A binder for this site on Caenorhabditis elegans profilin-1 has to grip a surface of mixed chemistry, where small alanines and prolines lie beside serines and the long, flexible side chains of glutamine and lysine. The problem is to cover the carbon while leaving the polar groups with partners or access to water. Every structure and binding effect described here was computed, and none was measured.

Target sequence: MSGWNAYIDTMTAAAPSIKRCAIVGAADGSVWARTEADNVFKASEEELKTFVALFNDVTQVPAKGADIEGVHYVVPRTEESLIFGKKENTGFFAVKTKSAVLIAVYEGPNEVAAQVRKAVESMQTYLNNAGY

Starting nanobody: QVQLQESGGGLVQPGGSLRLSCAASGFTFSTYDMYWVRQAPEKGLEWVSTISYSGSNTYYKDSVKGRFTVSRDNAKNTLYLQMNSLKPEDAAQYYCAKDYDILTGSFGWFDYRGQGTQVTVSS

Structure prediction before any mutation:
């Protein structure tokens, strides 16, 4: 069943400046779906395990930053279930649901970042309401 | 004040072509992703196409892939939708939008869209 891949397609269509994205298990960072082909999301298992563990205490994240796909991001702020990372004209939004973490890496100006955040938060709400 | 104005609709036979335009003003057009949506009589809003702020990434509803092409000219603050091989199912009021939530099928918090332009497809 390719149901998780449909959520990847929906996020990228909703926020076309997303370059790569993934849905990973919140407990262990296991990849449930990701962008593929020319836009493969290339985070290692160890990196993803470390990344999702940041949600255990998001208040510690701004001091450390965050790494995804081997890239280090400054984390200007967090919310209970959201981490925003920034590096130059690129960034990521990551949100946690009951069972998953959604990660979207984008490129573009602040206006685009806001559109990416909205798309990721809409998916977060949808998955939470569906029990995930 | 955000303003979007669609044009280029009309009556066309099945298999025909139309090119829609959307003139944008009141915001920095070149820094926003843009959307085409449509609404047939007695139907809800239907997402058609999305284009990134730079124009480098485009996405289409499956039923229009290969027939419709979205583009933008950031120097002219204009969004376009080239519609080829039109079918009766494509008849609708077409809107460009600065914000649209594909998951909920609704415009965003600010409801920024134009008045729309009508596409009619009939023999």
């Amino acid at each position: 069943m390719s149901g998780w891949n449909a959520y990847i397609d929906t996020m990228t269509a909703a926020a076309p400046s997303i370059k790569r994205c993934a849905i990973v298990g919140a407990a262990d960072g296991s990849v449930w779906a990701r962008t593929e082909a020319d836009n493969v999301f290339k985070a290692s298992e160890e990196e993803l395990k470390t990344f999702v563990a940041l949600f255990n205490d998001v208040t510690q994240v701004p001091a450390k930053g965050a790494d995804i796909e081997g890239v280090h991001y400054v984390v200007p702020r967090t919310e209970e279930s959201l981490i925003f990372g920034k590096k130059e004209n690129t960034g990521f939004f990551a949100v946690k649901t009951k069972s998953a973490v959604l990660i979207a890496v984008y490129e573009g100006p602040n206006e685009v970042a806001a559109q990416v955040r909205k798309a990721v938060e809409s998916m977060q709400t949808y998955l939470n309401n569906a029990g995930y | 004040q955000v303003q979007l104005q669609e044009s280029g609709g009309g009556l066309v036979q099945p298999g025909g072509s139309l090119r829609l335009s959307c003139a944008a003003s009141g915001f920095t057009f070149s820094t926003y992703d843009m959307y085409w949506v449509r609404q047939a009589p007695e139907k809800g809003l239907e997402w058609v196409s999305t284009i990134s702020y730079s124009g480098s990434n485009t996405y289409y509803k499956d039923s229009v892939k290969g027939r419709f092409t979205v583009s933008r000219d950031n120097a002219k603050n204009t969004l376009y939708l080239q519609m080829n091989s039109l079918k009766p199912e494509d008849a609708a009021q077409y809107y460009c939008a600065k914000d649209y939530d594909i998951l909920t099928g609704s415009f965003g918090w600010f409801d920024y869209r134009g008045q729309g332009t009508q596409v009619t497809v009939s023999s």

Numbering runs sequentially along each chain, not by an antibody scheme, and residues belong to the nanobody unless assigned to the target. In the starting model, CDR1 and CDR2 gathered around the target's Pro16 and Pro109 loops, while CDR3 met the helices carrying target Ala14 and Lys118. Each round began from the template, the best design up to that point.

Round 1 tried W109E+F110L in CDR3, where Trp109 grazed target Lys118 and Phe110 had no lasting contact. Predicted binding was essentially unchanged, and the starting design remained the template. Neither new residue engaged profilin, suggesting that these aromatic rings contributed little to the interface.

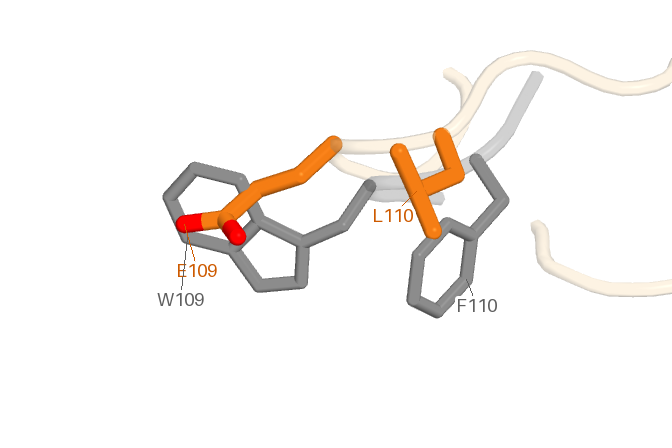
W109E+F110L is shown with old side chains gray and new ones orange; target residues, blue in close-ups, are too distant to appear here. Each close-up shows one of several predicted models, with close polar atoms joined by dashes; the text counts only contacts that most of the models share.

Round 2 combined D101Q+W109E. Asp101, in CDR3, hydrogen-bonded to target Ser122, and Trp109 brushed target Lys118. The pair came out level in the prediction and was not kept. Gln101 lost the hydrogen bond and only skimmed target Lys118. Other contacts shifted: Tyr100 gained packing on target Ala14, for example, while Leu103 left target Thr10. Gains and losses may have cancelled.

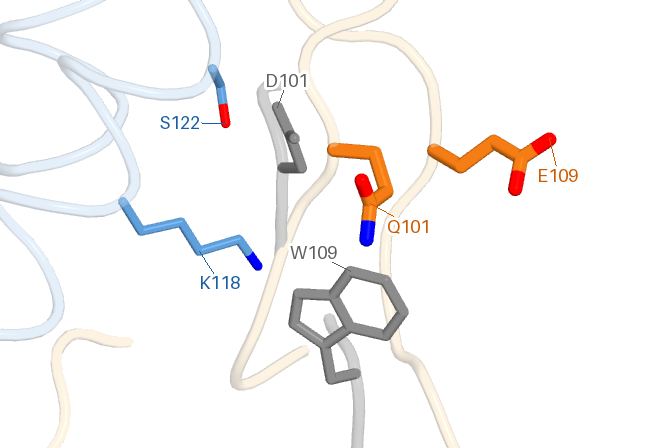
D101Q+W109E is shown with target Lys118 and Ser122.

In round 3, S54T+D99W changed CDR2's Ser54, which had no regular partner, and CDR3's Asp99, which lay against target Lys118 and formed a salt bridge with it. The predicted effect was strongly positive, and both replacements entered the template. Trp99 spread across target Gln115, Lys118 and Ala119, and Leu103 now reached target Tyr126. An indole can cover the carbon stems of glutamine and lysine, which may be worth more than a salt bridge competing with water. Since Thr54 made no lasting contact, tryptophan was the likelier cause, although it was not tested alone.

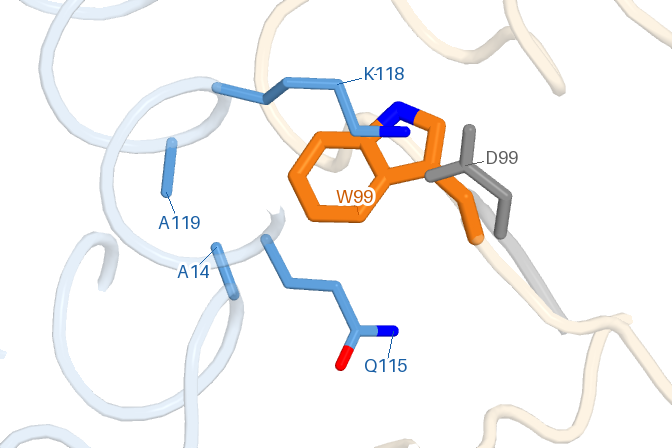
D99W is shown with target Ala14, Gln115, Lys118 and Ala119.

Round 4 applied T54S+W99A+W109E. Of the outgoing residues, only Trp99 consistently touched the target, at Gln115, Lys118 and Ala119. The variant fell far behind in the prediction and was dropped. It could not be placed reliably on profilin, so its contacts were unknown. Shrinking the indole to a methyl group plausibly removed an anchor, though the accompanying replacements left that uncertain.

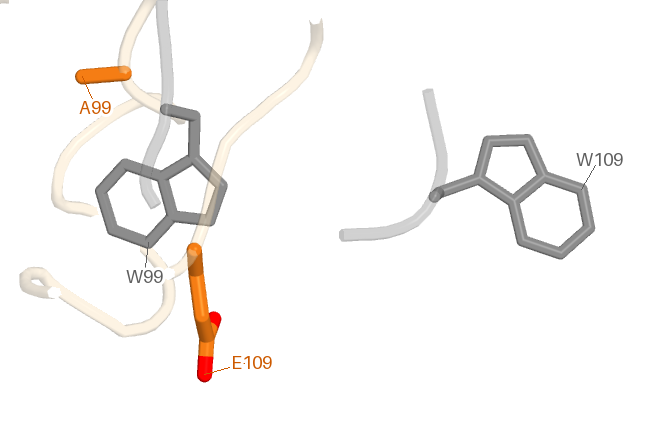
W99A+W109E is shown with the earlier nanobody superimposed on the new pose.

Round 5 made the single CDR2 replacement Y53K. Tyr53 rested on target Gly108, Pro109 and Val112. Lysine was predicted to impair binding severely, so tyrosine stayed. No trustworthy arrangement of the complex emerged. A flat ring suits a patch of glycine, proline and valine, and a flexible, charged chain probably could not cover it as well.

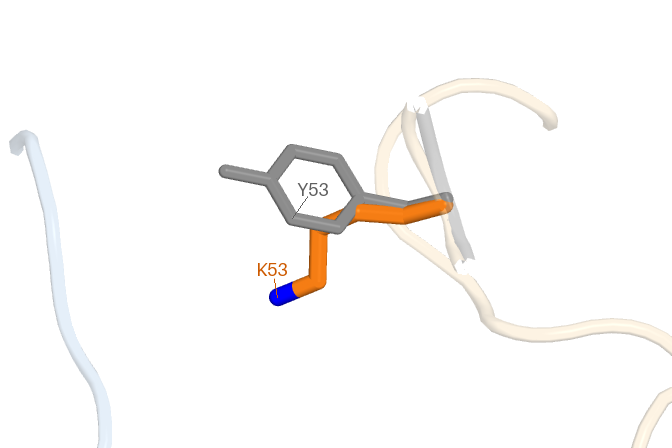
Y53K is shown with the earlier nanobody overlaid on the new pose.

Round 6 introduced D101P+W109E+Y112S into CDR3. Asp101 held its hydrogen bond to target Ser122, while Trp109 and Tyr112 had no persistent partners. The predicted effect was strongly negative, and the template stood. None of the new residues engaged profilin, and Tyr32 lost its packing on target Gln115. Proline both removes a polar side chain and restricts the backbone, so it may have distorted the loop in a way glutamine had not.

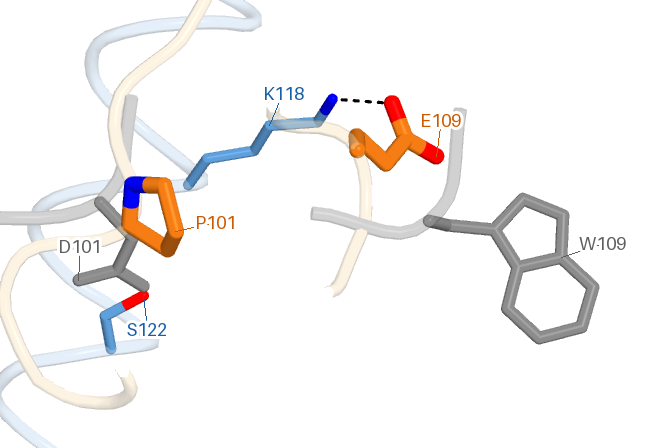
D101P+W109E is shown with target Lys118 and Ser122.

Round 7 paired a framework and a CDR3 replacement, K65R+Y112S. Neither Lys65 nor Tyr112 maintained contact with profilin. This design came out slightly ahead in the prediction and became the template. Arg65 and Ser112 were equally unengaged, so the contacts did not explain the gain. The result did make Y112S a less likely culprit in round 6.

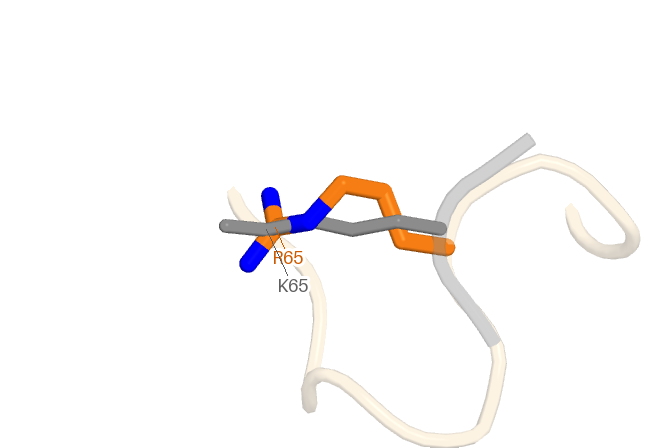
K65R is shown, with no target residue near enough to draw.

Round 8 tested R65K+G108A+W109E, changing framework Arg65 and CDR3's Gly108 and Trp109, all without stable target contacts. A small negative effect was predicted, and the set was discarded. The new residues also stayed off the target, but Asp33 in CDR1 lost a hydrogen bond to the backbone of target Ser17. That hinted at an indirect shift, which could not be traced to one replacement.

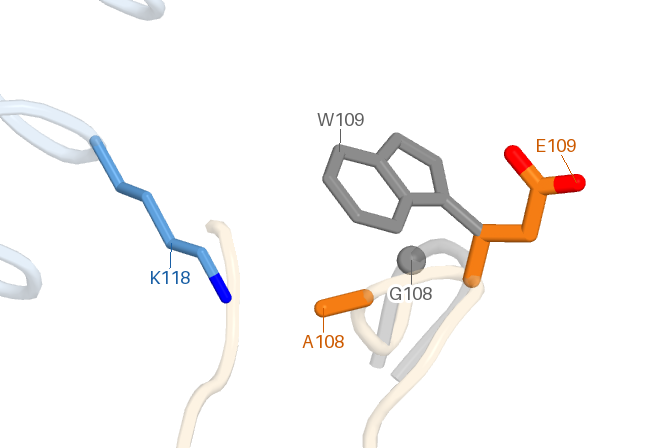
G108A+W109E is shown with target Lys118.

In round 9, I102L+W109E altered CDR3's Ile102, which sat against target Ala13 and Ala14, along with the unengaged Trp109. The pair was predicted to improve binding slightly and was carried forward. Leu102 covered the same alanines, and Glu109 found no lasting partner. Leucine branches farther from the backbone than isoleucine, but the unchanged contacts offered no clear reason for the gain.

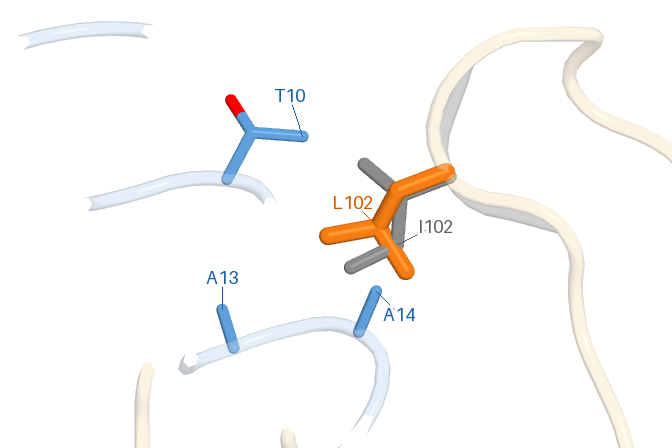
I102L is shown with target Thr10, Ala13 and Ala14.

Round 10 brought R65K+D101L. Arg65 lay off the interface, and Asp101 still hydrogen-bonded to target Ser122. Predicted binding suffered greatly, leaving the template as it was. Leu101 made no stable contact, Trp99 shifted from target Ala119 to Ala114, and Leu102 lost target Ala13. With proline and leucine both appearing in poor designs, position 101 seemed to prefer a polar side chain. The hydrogen bond was probably not the whole explanation, since glutamine had lost it without penalty in the starting design.

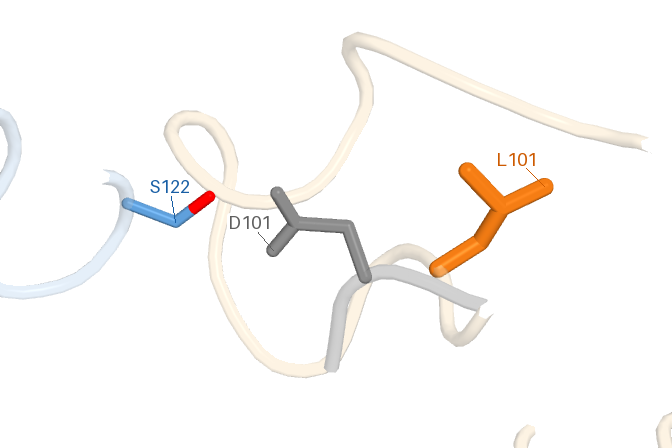
D101L is shown with target Ser122.

Round 11 changed two CDR3 packing residues with W99Q+L103Y. Trp99 covered target Gln115, Lys118 and Ala119, while Leu103 nestled among target Thr10, Ser122, Met123 and Tyr126. The prediction put the variant far behind, and it was set aside. Gln99 traded the broad packing for a hydrogen bond to target Lys118, whereas Tyr103 kept all of leucine's partners. Loss of the indole was the simpler explanation, consistent with the aspartate and alanine designs, though tyrosine might also have crowded its site.

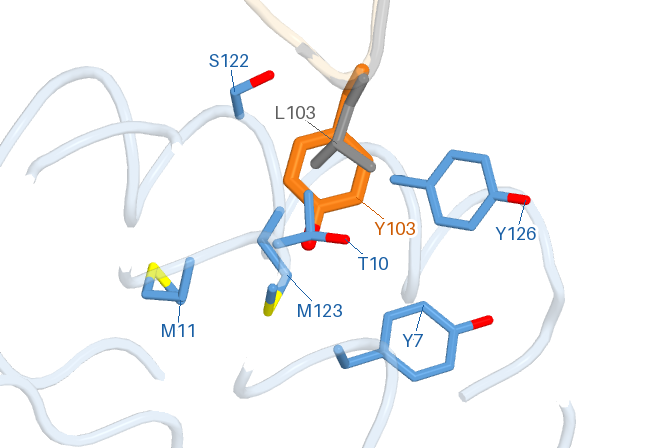
L103Y is shown with target Tyr7, Thr10, Met11, Ser122, Met123 and Tyr126.

Round 12 tried R65K+L102I+S106K. Leu102 lay on target Ala13 and Ala14, while Arg65 and CDR3's Ser106 had no regular partners. The predicted effect was neutral, and the template was retained. Ile102 met the same alanines and neither lysine engaged profilin, suggesting that the patch accepted either branched side chain.

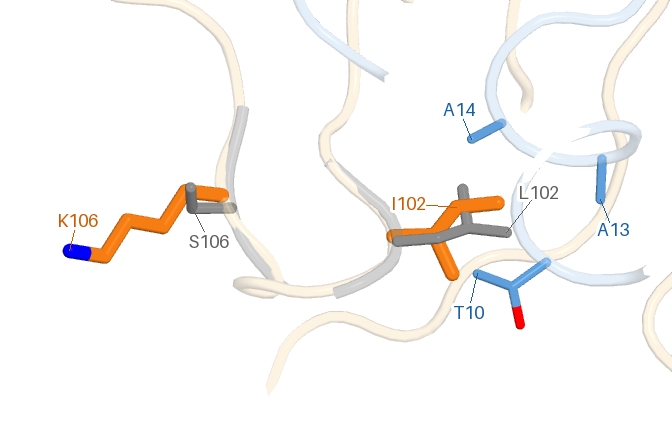
L102I+S106K is shown with target Thr10, Ala13 and Ala14.

Round 13 used R65K+Y100L+L102I. Leu102 touched target Ala13 and Ala14, and neither Arg65 nor CDR3's Tyr100 held a contact. This combination was predicted to impair binding sharply and was rejected. Leu100 found no partner, while Ile102 kept the alanines and added target Thr10. Despite some new packing elsewhere, Trp99 lost target Ala119, Tyr32 lost target Gln115, and Asp33 lost its bond to the backbone of target Ser17. Because the other two replacements had been tolerated in round 12, suspicion fell on Y100L. The tyrosine may have supported the shape of CDR3, a role that target contacts alone would not reveal.

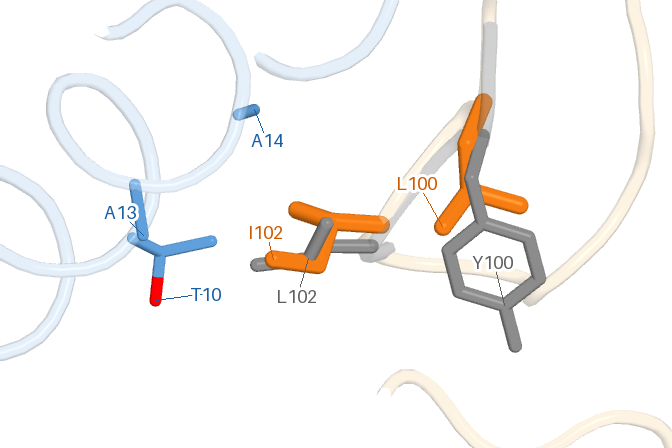
Y100L+L102I is shown with target Thr10, Ala13 and Ala14.

Round 14 examined L102I alone, replacing the leucine that rested on target Ala13 and Ala14. It made no appreciable difference to predicted binding, and leucine stayed. Isoleucine touched the same residues, so the two appeared interchangeable. The small gain in round 9 therefore could not safely be credited to leucine.

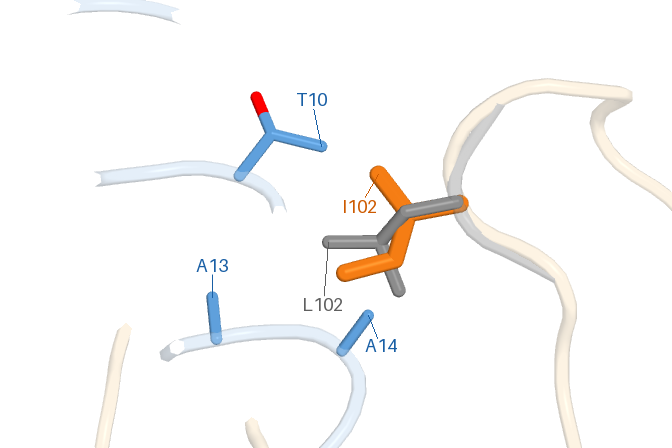
L102I is shown with target Thr10, Ala13 and Ala14.

The best design overall was the template from round 9, carrying S54T+K65R+D99W+I102L+W109E+Y112S. It came out far ahead of the starting nanobody in the prediction, with a confidently modelled interface.

Final sequence: QVQLQESGGGLVQPGGSLRLSCAASGFTFSTYDMYWVRQAPEKGLEWVSTISYTGSNTYYKDSVRGRFTVSRDNAKNTLYLQMNSLKPEDAAQYYCAKWYDLLTGSFGEFDSRGQGTQVTVSS

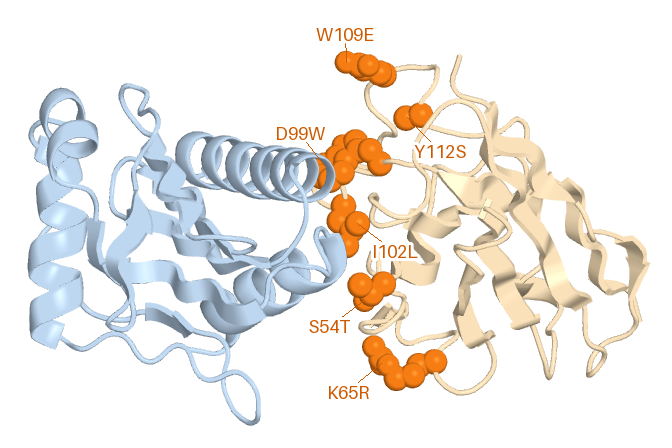
The whole final complex is shown with profilin pale blue, the nanobody pale orange, and side chains that differ from the start as orange spheres.

The predictions favored broad packing supported by polar contacts. They pointed to a large aromatic residue at position 99, with tryptophan spanning target Gln115, Lys118 and Ala119, and to tyrosine at 53 over target Gly108, Pro109 and Val112. Leucine or isoleucine at 102 suited target Ala13 and Ala14, and leucine at 103 fitted beside target Met123 and Tyr126. Position 101 appeared best kept polar, with aspartate bonding to target Ser122. Asp33, Tyr35, Thr50 and Asn57 supplied hydrogen bonds along the target's Ala13 to Ser17 stretch, although they were never varied.

The predictions argued against lysine at 53 and, from combined replacements, against small or polar residues at 99, proline or leucine at 101, and leucine at 100. Positions 65, 106, 109, 110 and 112 seemed more forgiving, but Tyr100 looked worth preserving even without a lasting contact of its own.